# Designing a nanobody against a DUF2829 protein

The target is a DUF2829 domain-containing protein from Bacillota.

Target sequence: MKFERAFKFMQAGEKIKLPSWGGYWYWDDEKKTVIMHTKDGKEMDIRETERVIYTLSNIFDDGWVLADEENCPELGGVATFGFDEAVKYLKRGFKVKRKGWNGKDQYIELATNVSFKTPNDEVINVDHADMGNKAVAFHGTSGIQLGWLVSQSDMLSNDWIFVED

Starting nanobody (VHH), numbered sequentially along the chain: EVQLVESGGGLVQPGGSLRLSCAASGGTISNTIMGWFRQAPGKEREFVAAIYTSYGIRAYADSVKGRFTISADNSKNTAYLQMNSLKPEDTAVYYCAKADRANRFDWGQGTLVTVSS

The two are predicted to dock like this:
């Protein structure tokens, strides 16, 4: 949501955040100001930050959400990230998924040392000029698809999370 | 193409008051950050005050807290800096700034404030 709507929720007693934040903002009705609850558990008046104008510029982001126990680390939840970070984690050997994917076991991971056997019993080692012997594996409800088909929705979404274990 | 024009600067005695105005054109100040900065001769530009115009969240440099008040009138597309209990140390060129995107400011040309006996 745009900040203007998020601010009304905050004034009504809600906590608000951007999806990647470990912490949140809330309204102090006595001081008539925003209190920042940082990812490190510190509370700071937004007016007292050394870089106040820089910090306030977050209001121009349109990705504001209500902070809760599902999406906010400082409330016991998990932060989400964009596809650029999902790819970085994928390359480091982490399993990642869209929070919005309905299957419990749906995720992607990097496969390495990829090879296949032809019907004539010949083993072919994958070797590509750009990808080497690597592929992105999608774990779906119908099994594993080697060569994940990314959509525009997947690339432009900010609801990427880690898969545990 | 946003233009900011400061006015209200001048010569004032210590302990006096001035009100600076920043009239904006080519864009609205509504739902933006308006700020005041100042630069004394031979010094770097320093933050004075800021306001988020839609909800009146105000921030001040420690050196001006309790003496200066920032405000905005969205219907006049103008931001203000009320400066009370002026000191010689407040002598500077005062610049208005507007932000409507992260980490980007439009600047005015400045108005001179001189605090001197």
């Amino acid at each position: 949501m745009k900040f203007e709507r998020a601010f009304k929720f905050m004034q009504a007693g809600e906590k608000i955040k951007l999806p990647s934040w470990g912490g949140y903002w809330y309204w102090d009705d006595e001081k008539k100001t925003v209190i920042m609850h940082t990812k490190d558990g510190k509370e700071m008046d937004i007016r007292e930050t050394e870089r106040v104008i820089y910090t306030l510029s977050n209001i121009f982001d349109d990705g504001w959400v209500l902070a809760d126990e599902e999406n906010c680390p400082e409330l016991g939840g998990v932060a989400t990230f964009g596809f650029d970070e999902a790819v970085k984690y994928l390359k480091r050997g982490f399993k990642v998924k869209r929070k919005g994917w309905n299957g419990k076991d749906q995720y992607i991971e990097l496969a390495t040392n990829v090879s296949f056997k032809t019907p004539n019993d010949e083993v072919i080692n994958v070797d590509h000029a750009d990808m080497g012997n690597k592929a992105v594996a999608f774990h779906g409800t119908s099994g594993i698809q080697l060569g994940w088909l990314v959509s525009q929705s997947d690339m432009l979404s900010n609801d990427w999370i880690f898969v545990e274990d | 193409e946003v233009q900011l024009v400061e006015s209200g600067g001048g010569l004032v005695q210590p302990g006096g008051s001035l009100r600076l105005s920043c009239a904006a054109s080519g864009g609205t100040i509504s739902n933006t950050i308006m700020g005041w900065f100042r630069q004394a001769p031979g010094k770097e530009r320093e933050f004075v005050a800021a306001i988020y115009t839609s909800y009146g969240i105000r921030a001040y440099a420690d050196s001006v807290k309790g003496r200066f008040t920032i405000s905005a009138d969205n219907s006049k597309n103008t931001a203000y800096l009320q400066m009370n209990s002026l000191k010689p140390e407040d002598t500077a060129v005062y610049y208005c700034a507007k932000a409507d995107r992260a980490n980007r400011f439009d600047w005015g040309q400045g108005t001179l404030v001189t605090v001197s006996s």

All structures and binding outcomes here are computed, not measured.

## The CDR2 side of the interface

Q: Binder Ala59 rests against target Arg47 and Val52, while binder Asp100, in CDR3, grazes target Phe60. What do p.Ala59Val and p.Asp100Ile do together?

A: The design ranks about level with the starting nanobody, which remains the working design. The modelled complex is too uncertain to show what either new side chain touches.

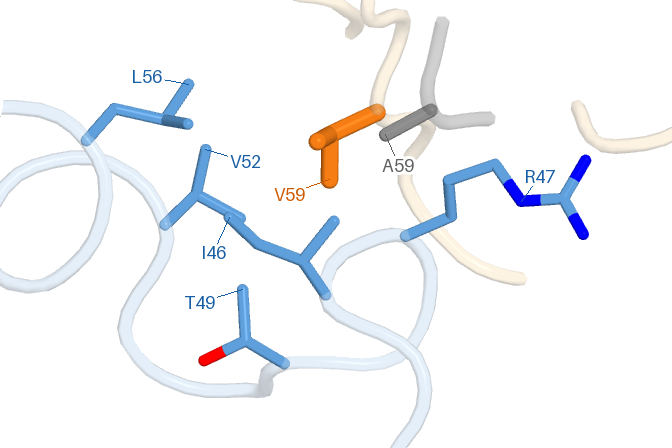
Binder p.Ala59Val, with the old side chain in gray and the new one in orange, near target Arg47, Val52 and Leu56 in blue. Dashes in these pictures mark polar contacts in a single prediction; some don't hold up in repeat predictions, and the text doesn't count them.

Q: Binder Tyr52, in CDR2, lies against target Phe3 and Ile59. How does p.Tyr52Val fare?

A: Predicted affinity increases, and this becomes the working design. The valine meets target Leu56, and binder Tyr55, Ile57 and Asp100 gain contacts with target Phe3, Arg47 and Phe60, respectively. A smaller hydrophobic side chain may let its neighbors settle closer to the target's helices.

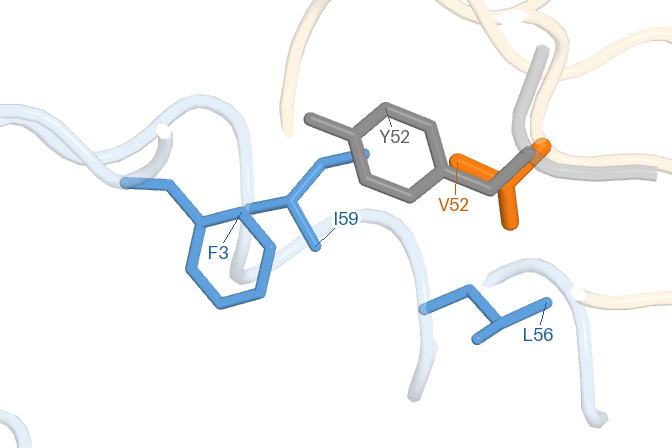
Binder p.Tyr52Val beside target Phe3, Leu56 and Ile59.

Q: Binder Ile57, in CDR2, now leans on target Arg47. What follows from p.Ile57Tyr?

A: The design ranks far worse, so Ile57 stays. No reliable binding arrangement emerges, which leaves crowding by the larger ring as only a possible explanation.

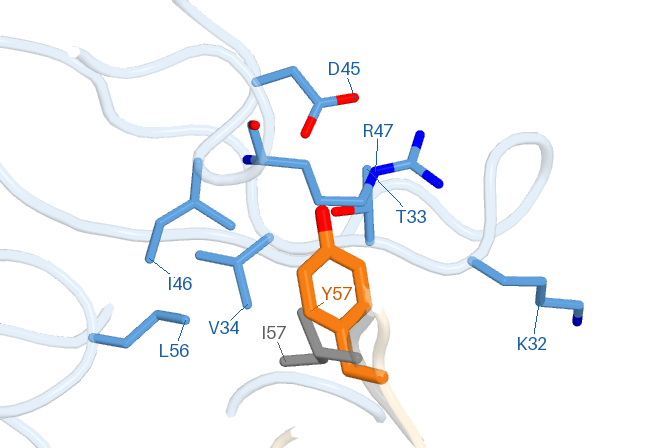
Binder p.Ile57Tyr, overlaid on the working design's pose, near target Val34, Arg47 and Leu56.

Q: Binder Thr53, also in CDR2, has no consistent contact with the target. What is the effect of p.Thr53Gln?

A: It ranks better and is carried forward. Gln53 has no steady partner either, but binder Ile57 gains contact with target Leu56 while binder Asp100 leaves target Phe60. The benefit may come indirectly, through the shape of the loop.

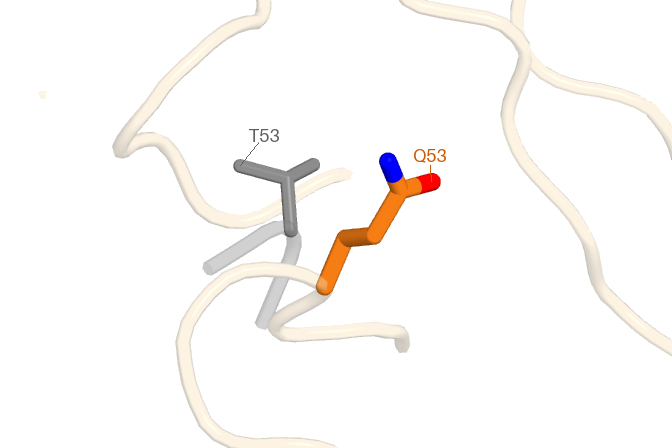
Binder p.Thr53Gln, with no target residue close enough to draw.

Q: Binder Tyr55, in CDR2, sits against target Phe3, Glu4, Phe7 and Ile59, and binder Arg101, in CDR3, brushes target Ser57 and Phe60. What happens with p.Tyr55Glu and p.Arg101Ile?

A: Predicted affinity decreases sharply, and both mutations are dropped. The binder cannot be placed with confidence. Glutamate plausibly suits a hydrophobic patch beside acidic Glu4 poorly, but the loss of Arg101 could also contribute.

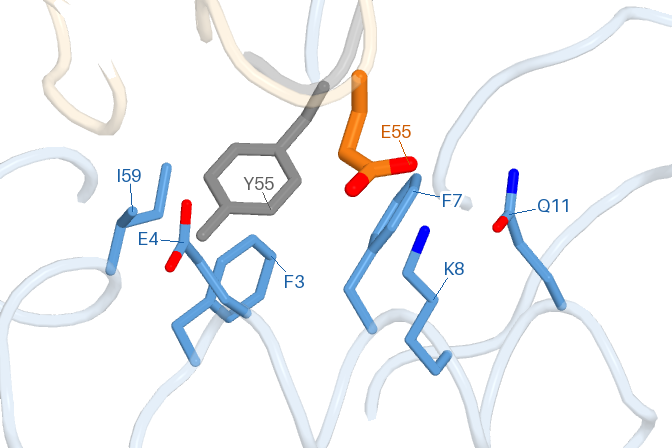
Binder p.Tyr55Glu among target Phe3, Glu4, Phe7 and Ile59.

Q: Binder Tyr55 covers that same patch, and binder Ala102, in CDR3, just reaches target Ser57 and Phe60. How do p.Tyr55Phe and p.Ala102Glu compare with the working design?

A: The pair ranks worse and is not kept. Phe55 retains the tyrosine's partners, Glu102 makes no steady contact, and binder Asn103 gains a hydrogen bond to target Ser57. These contacts do not explain the decline, which could stem from the missing hydroxyl or the added charge.

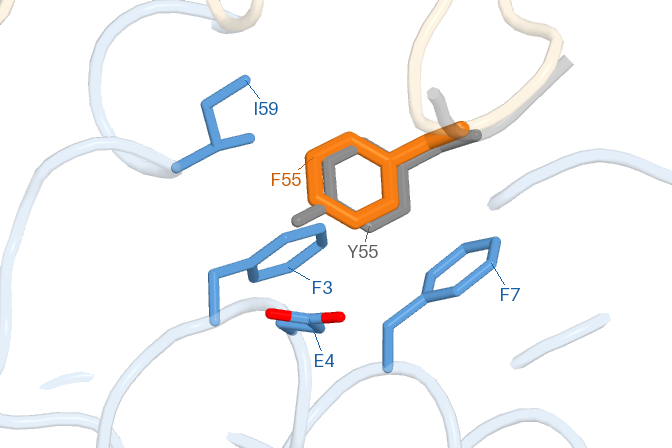
Binder p.Tyr55Phe against target Phe3, Glu4, Phe7 and Ile59.

## CDR3 and CDR1 along the target helix

Q: Binder Asn103, in CDR3, contacts target Tyr54 and forms a backbone hydrogen bond to target Ser57. What does p.Asn103Lys do?

A: Predicted affinity is essentially unchanged, and the working design keeps asparagine. Lysine preserves those contacts and adds a hydrogen bond to Tyr54, so an extra modelled bond need not improve a design.

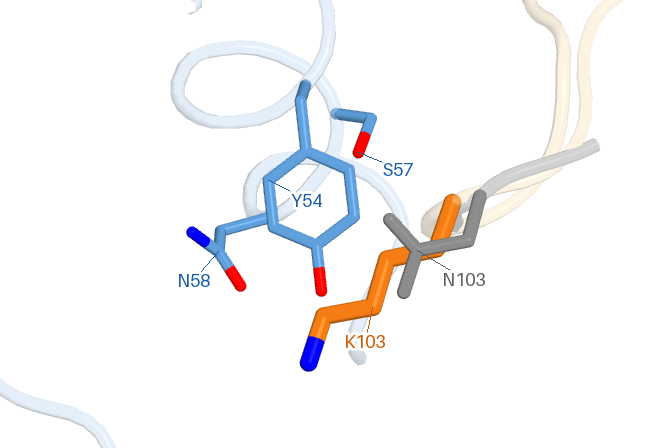
Binder p.Asn103Lys near target Tyr54, Ser57 and Asn58.

Q: Binder Thr32, in CDR1, only skims target Phe60. Where does p.Thr32Ser rank?

A: It ranks about the same and is not adopted. Serine touches Phe60 just as lightly, suggesting that the threonine's methyl group contributes little.

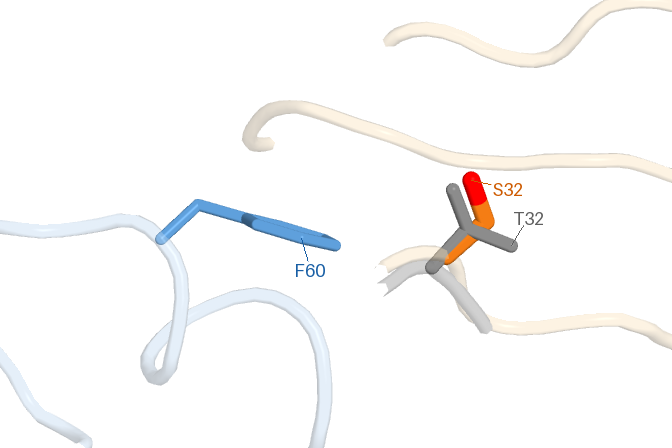
Binder p.Thr32Ser next to target Phe60.

Q: In CDR3, binder Ala99 grazes target Phe60, while binder Asn103 still meets target Tyr54 and Ser57. What comes of combining p.Ala99Met with p.Asn103Lys?

A: The combination ranks better and becomes the working design. Met99 reaches target Ile53 and Tyr54. Lys103 lies along target Ser57 and Phe60 and forms a salt bridge with target Asp61. Binder Arg101 now rests on Phe60, hydrogen-bonds to its backbone and forms a salt bridge with target Asp62.

Because the lysine alone makes little difference, methionine appears necessary for this gain, though it is not tested by itself. Its flexible, nonpolar side chain may anchor CDR3 so that the positive residues face the target's acidic loop.

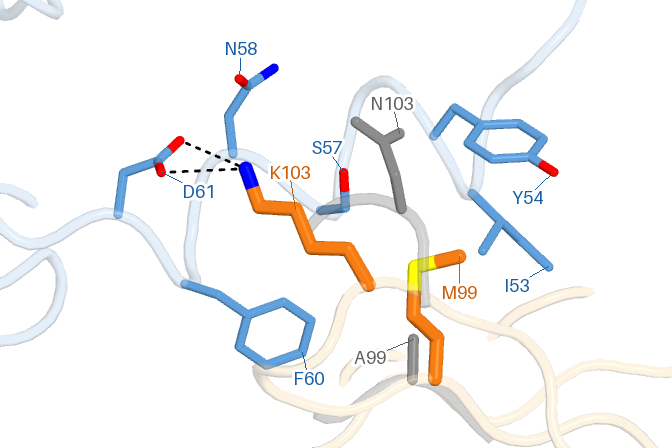
Binder p.Ala99Met and p.Asn103Lys with target Ile53, Tyr54, Ser57, Phe60 and Asp61.

Q: Binder Ile33, in CDR1, nestles among target Ile53, Leu56, Ser57, Ile59 and Phe60, and binder Tyr55 covers target Phe3, Glu4, Phe7 and Ile59. What results from p.Ile33Asn with p.Tyr55Gly?

A: There is a large decrease in predicted affinity, and neither mutation is retained. The model gives no dependable placement. Putting a polar amide in a hydrophobic site and removing an aromatic ring could each be costly, but their effects cannot be separated here.

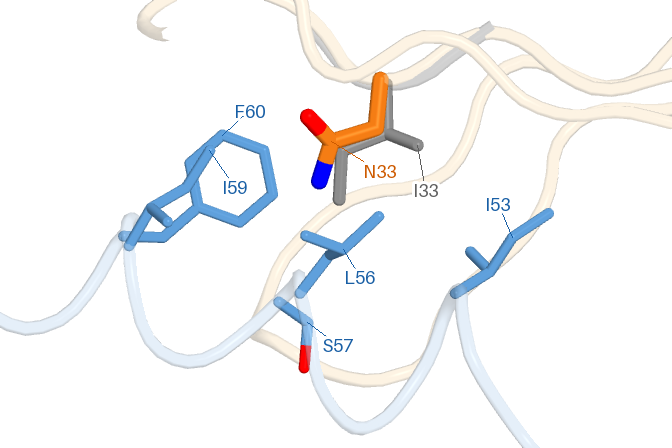
Binder p.Ile33Asn, superimposed on the working design's pose, among target Ile53, Leu56, Ile59 and Phe60.

Q: Binder Gly35, in CDR1, makes only glancing contact with target Ile53. How does the design respond to p.Gly35Asp?

A: It ranks far worse, so glycine remains. The new contacts are too uncertain to describe. Aspartate probably forces both bulk and charge into a tight space beside the nonpolar Ile53.

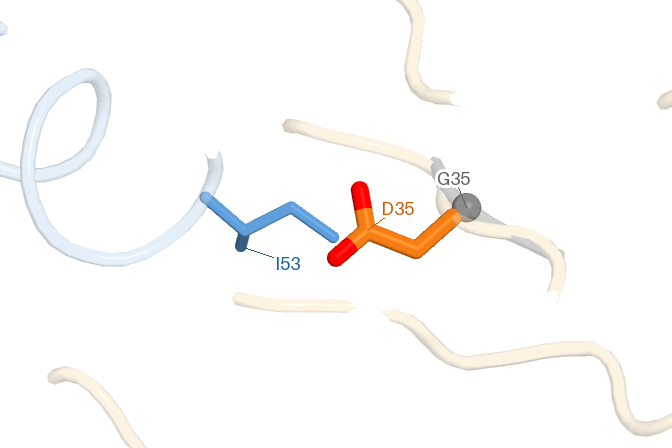
Binder p.Gly35Asp, laid over the working design's pose, beside target Ile53.

Q: Binder Lys103 touches target Ser57 and Phe60 and pairs with target Asp61. What is the outcome of p.Lys103Asp?

A: Predicted affinity decreases, and lysine stays. Asp103 finds no steady partner. Binder Arg101 loses its packing and hydrogen bond with Phe60, and binder Met99 shifts from target Tyr54 to Ser57. Repulsion from the target's acidic loop may unsettle CDR3 in a way that neutral asparagine and positive lysine do not.

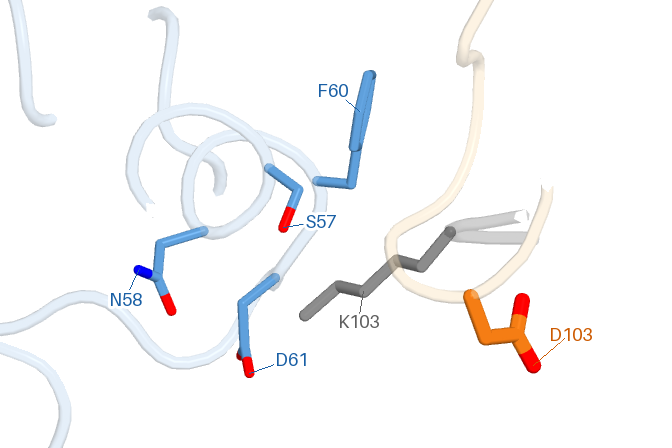
Binder p.Lys103Asp near target Ser57, Phe60 and Asp61.

Q: Binder Ile33 spans the target's helical face from Ile53 to Phe60, while binder Arg101 engages target Phe60 and Asp62. What do p.Ile33Val and p.Arg101Pro bring?

A: Together they rank far worse and are discarded. Val33 keeps target Ile53, Leu56 and Ser57 but no longer reaches Ile59 or Phe60. Pro101 still touches Phe60, without the arginine's hydrogen bond or salt bridge, and binder Lys103 loses that ring. Binder Tyr55 gains a hydrogen bond to the backbone of target Glu4. Reduced hydrophobic coverage, lost polar bonds and proline's restricted backbone may all play a part in the drop.

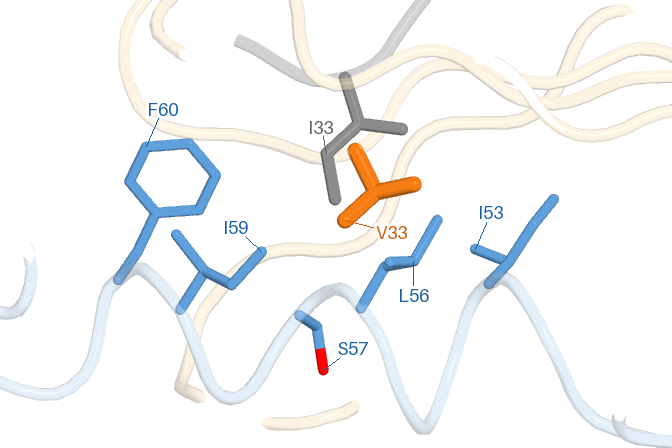
Binder p.Ile33Val facing target Ile53, Leu56, Ser57, Ile59 and Phe60.

## Around target Arg47 and Ile53

Q: In CDR2, binder Arg58 brushes target Arg47, and binder Ala59 sits against target Arg47 and Val52. How do p.Arg58Tyr and p.Ala59Ser fare?

A: Predicted affinity decreases greatly, and the working design stands. Tyr58 packs against Arg47 and hydrogen-bonds to it, while Ser59 keeps the alanine's partners and bonds to the Arg47 backbone. Meanwhile, binder Ile33 loses target Ile59. The new polar bonds may come at the expense of central packing, although the contacts do not fully explain so large a loss.

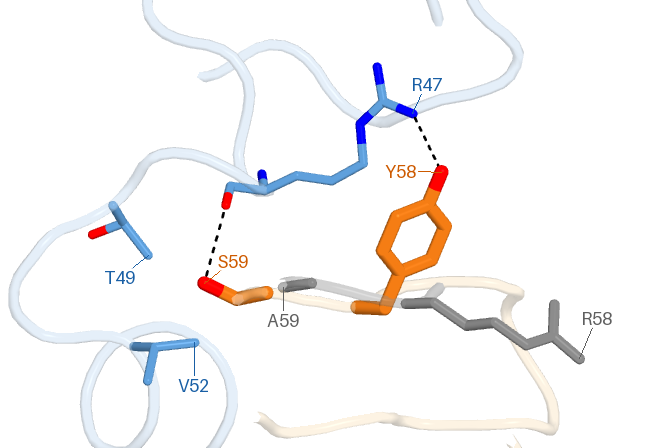
Binder p.Arg58Tyr and p.Ala59Ser beside target Arg47, Thr49 and Val52.

Q: Binder Ile33 contacts target Ile53, Leu56, Ser57, Ile59 and Phe60. What happens with p.Ile33Leu?

A: This design ranks worse, so isoleucine is retained. Leucine misses target Ser57 and Ile59. Binder Val52 also loses target Leu56, and binder Met99 trades target Ile53 and Tyr54 for Ser57. Leucine and isoleucine are the same size, so the position of the branch probably matters to the fit.

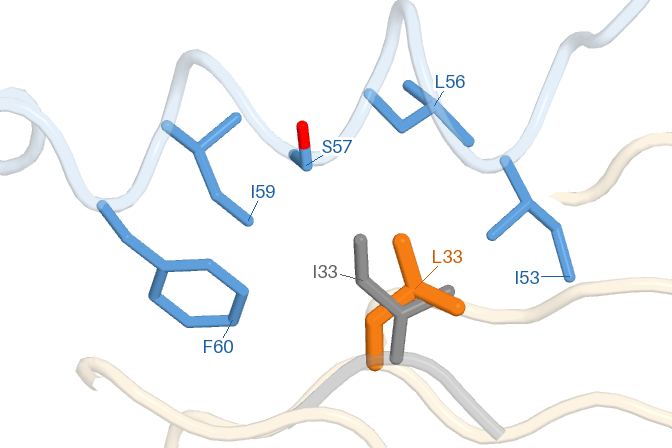
Binder p.Ile33Leu among target Ile53, Leu56, Ser57, Ile59 and Phe60.

Q: Binder Arg58 has only slight contact with target Arg47. What is the effect of p.Arg58Gln?

A: The ranking hardly moves, and Arg58 stays. Glutamine makes the same marginal contact, suggesting that the two positive charges interact little.

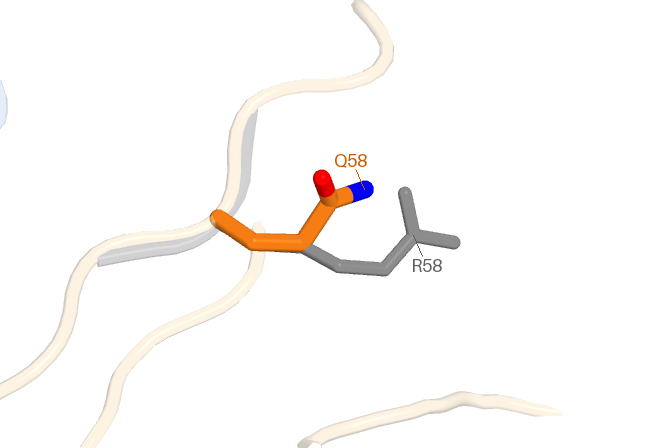
Binder p.Arg58Gln, with no target residue near enough to show.

Q: At that same light contact with target Arg47, what does p.Arg58Met do?

A: Predicted affinity holds about steady, leaving the working design unchanged. Methionine also just skims Arg47. The position seems to accept flexible side chains whether charged, polar or nonpolar, though that does not settle whether tyrosine is tolerated.

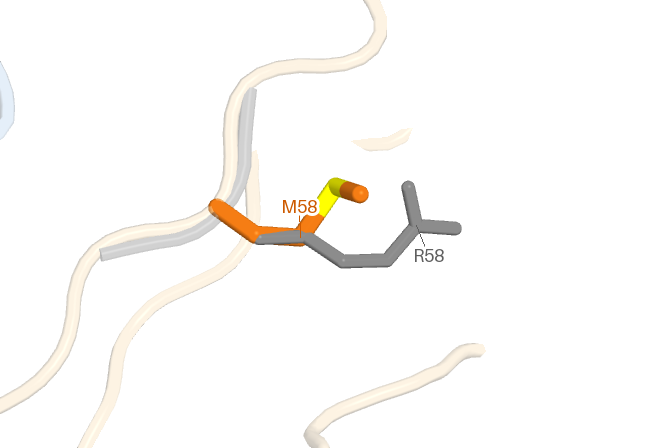
Binder p.Arg58Met, with no target residue within drawing range.

Q: Binder Phe105, in CDR3, lies against target Ile53 and Tyr54. How does p.Phe105Tyr compare?

A: The two designs rank about equally, and Phe105 is kept. Tyrosine still contacts Ile53, but both it and binder Met99 lose Tyr54. Keeping a ring against Ile53 may be what matters most here.

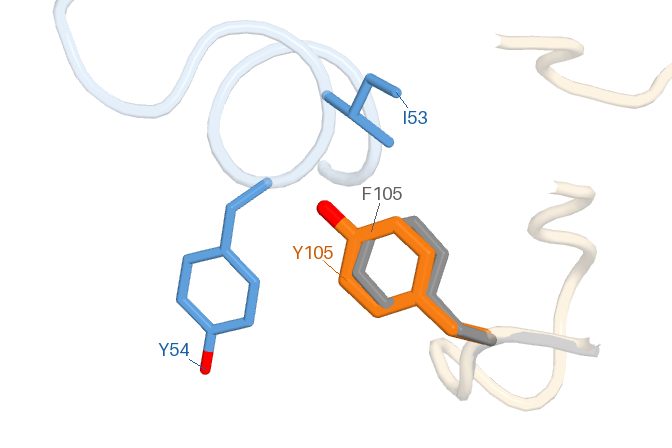
Binder p.Phe105Tyr next to target Ile53 and Tyr54.

## The whole interface

The best design carries p.Tyr52Val, p.Thr53Gln, p.Ala99Met and p.Asn103Lys. It ranks far better than the starting nanobody, and its interface is predicted with confidence.

Final sequence: EVQLVESGGGLVQPGGSLRLSCAASGGTISNTIMGWFRQAPGKEREFVAAIVQSYGIRAYADSVKGRFTISADNSKNTAYLQMNSLKPEDTAVYYCAKMDRAKRFDWGQGTLVTVSS

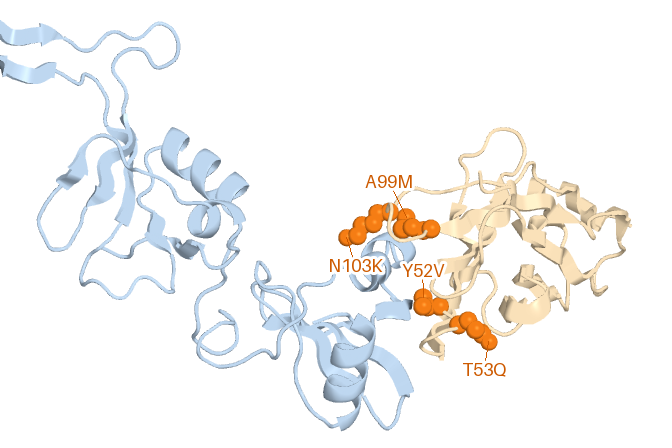
The final complex, with the target in pale blue, the binder in pale orange and side chains that differ from the start as orange spheres.

The predictions favor a closely fitted hydrophobic surface over target Ile53, Leu56, Ile59 and Phe60. Binder Ile33 lies at its center, where even leucine ranks worse. Binder Phe37, Phe47, Ala50, Met99 and Phe105 surround target Ile53, while binder Val52 and Ile57 meet target Leu56. Binder Tyr55 supplies an aromatic ring for target Phe3 and Phe7, although its replacements are tested only alongside other mutations.

At the edges, the predictions favor complementary charge. Binder Arg101 and Lys103 pair with target Asp62 and Asp61 once Met99 accompanies the lysine, and binder Lys65 pairs with target Glu48. Glutamine is preferred to threonine at binder position 53 despite having no steady contact. There is some latitude for serine at binder position 32, glutamine or methionine at 58, and tyrosine at 105.

The predictions argue against tyrosine at binder positions 52 and 57, aspartate at 35 and 103, and changes to the shape of Ile33. They also give little reason to pursue extra hydrogen bonds at the cost of hydrophobic fit.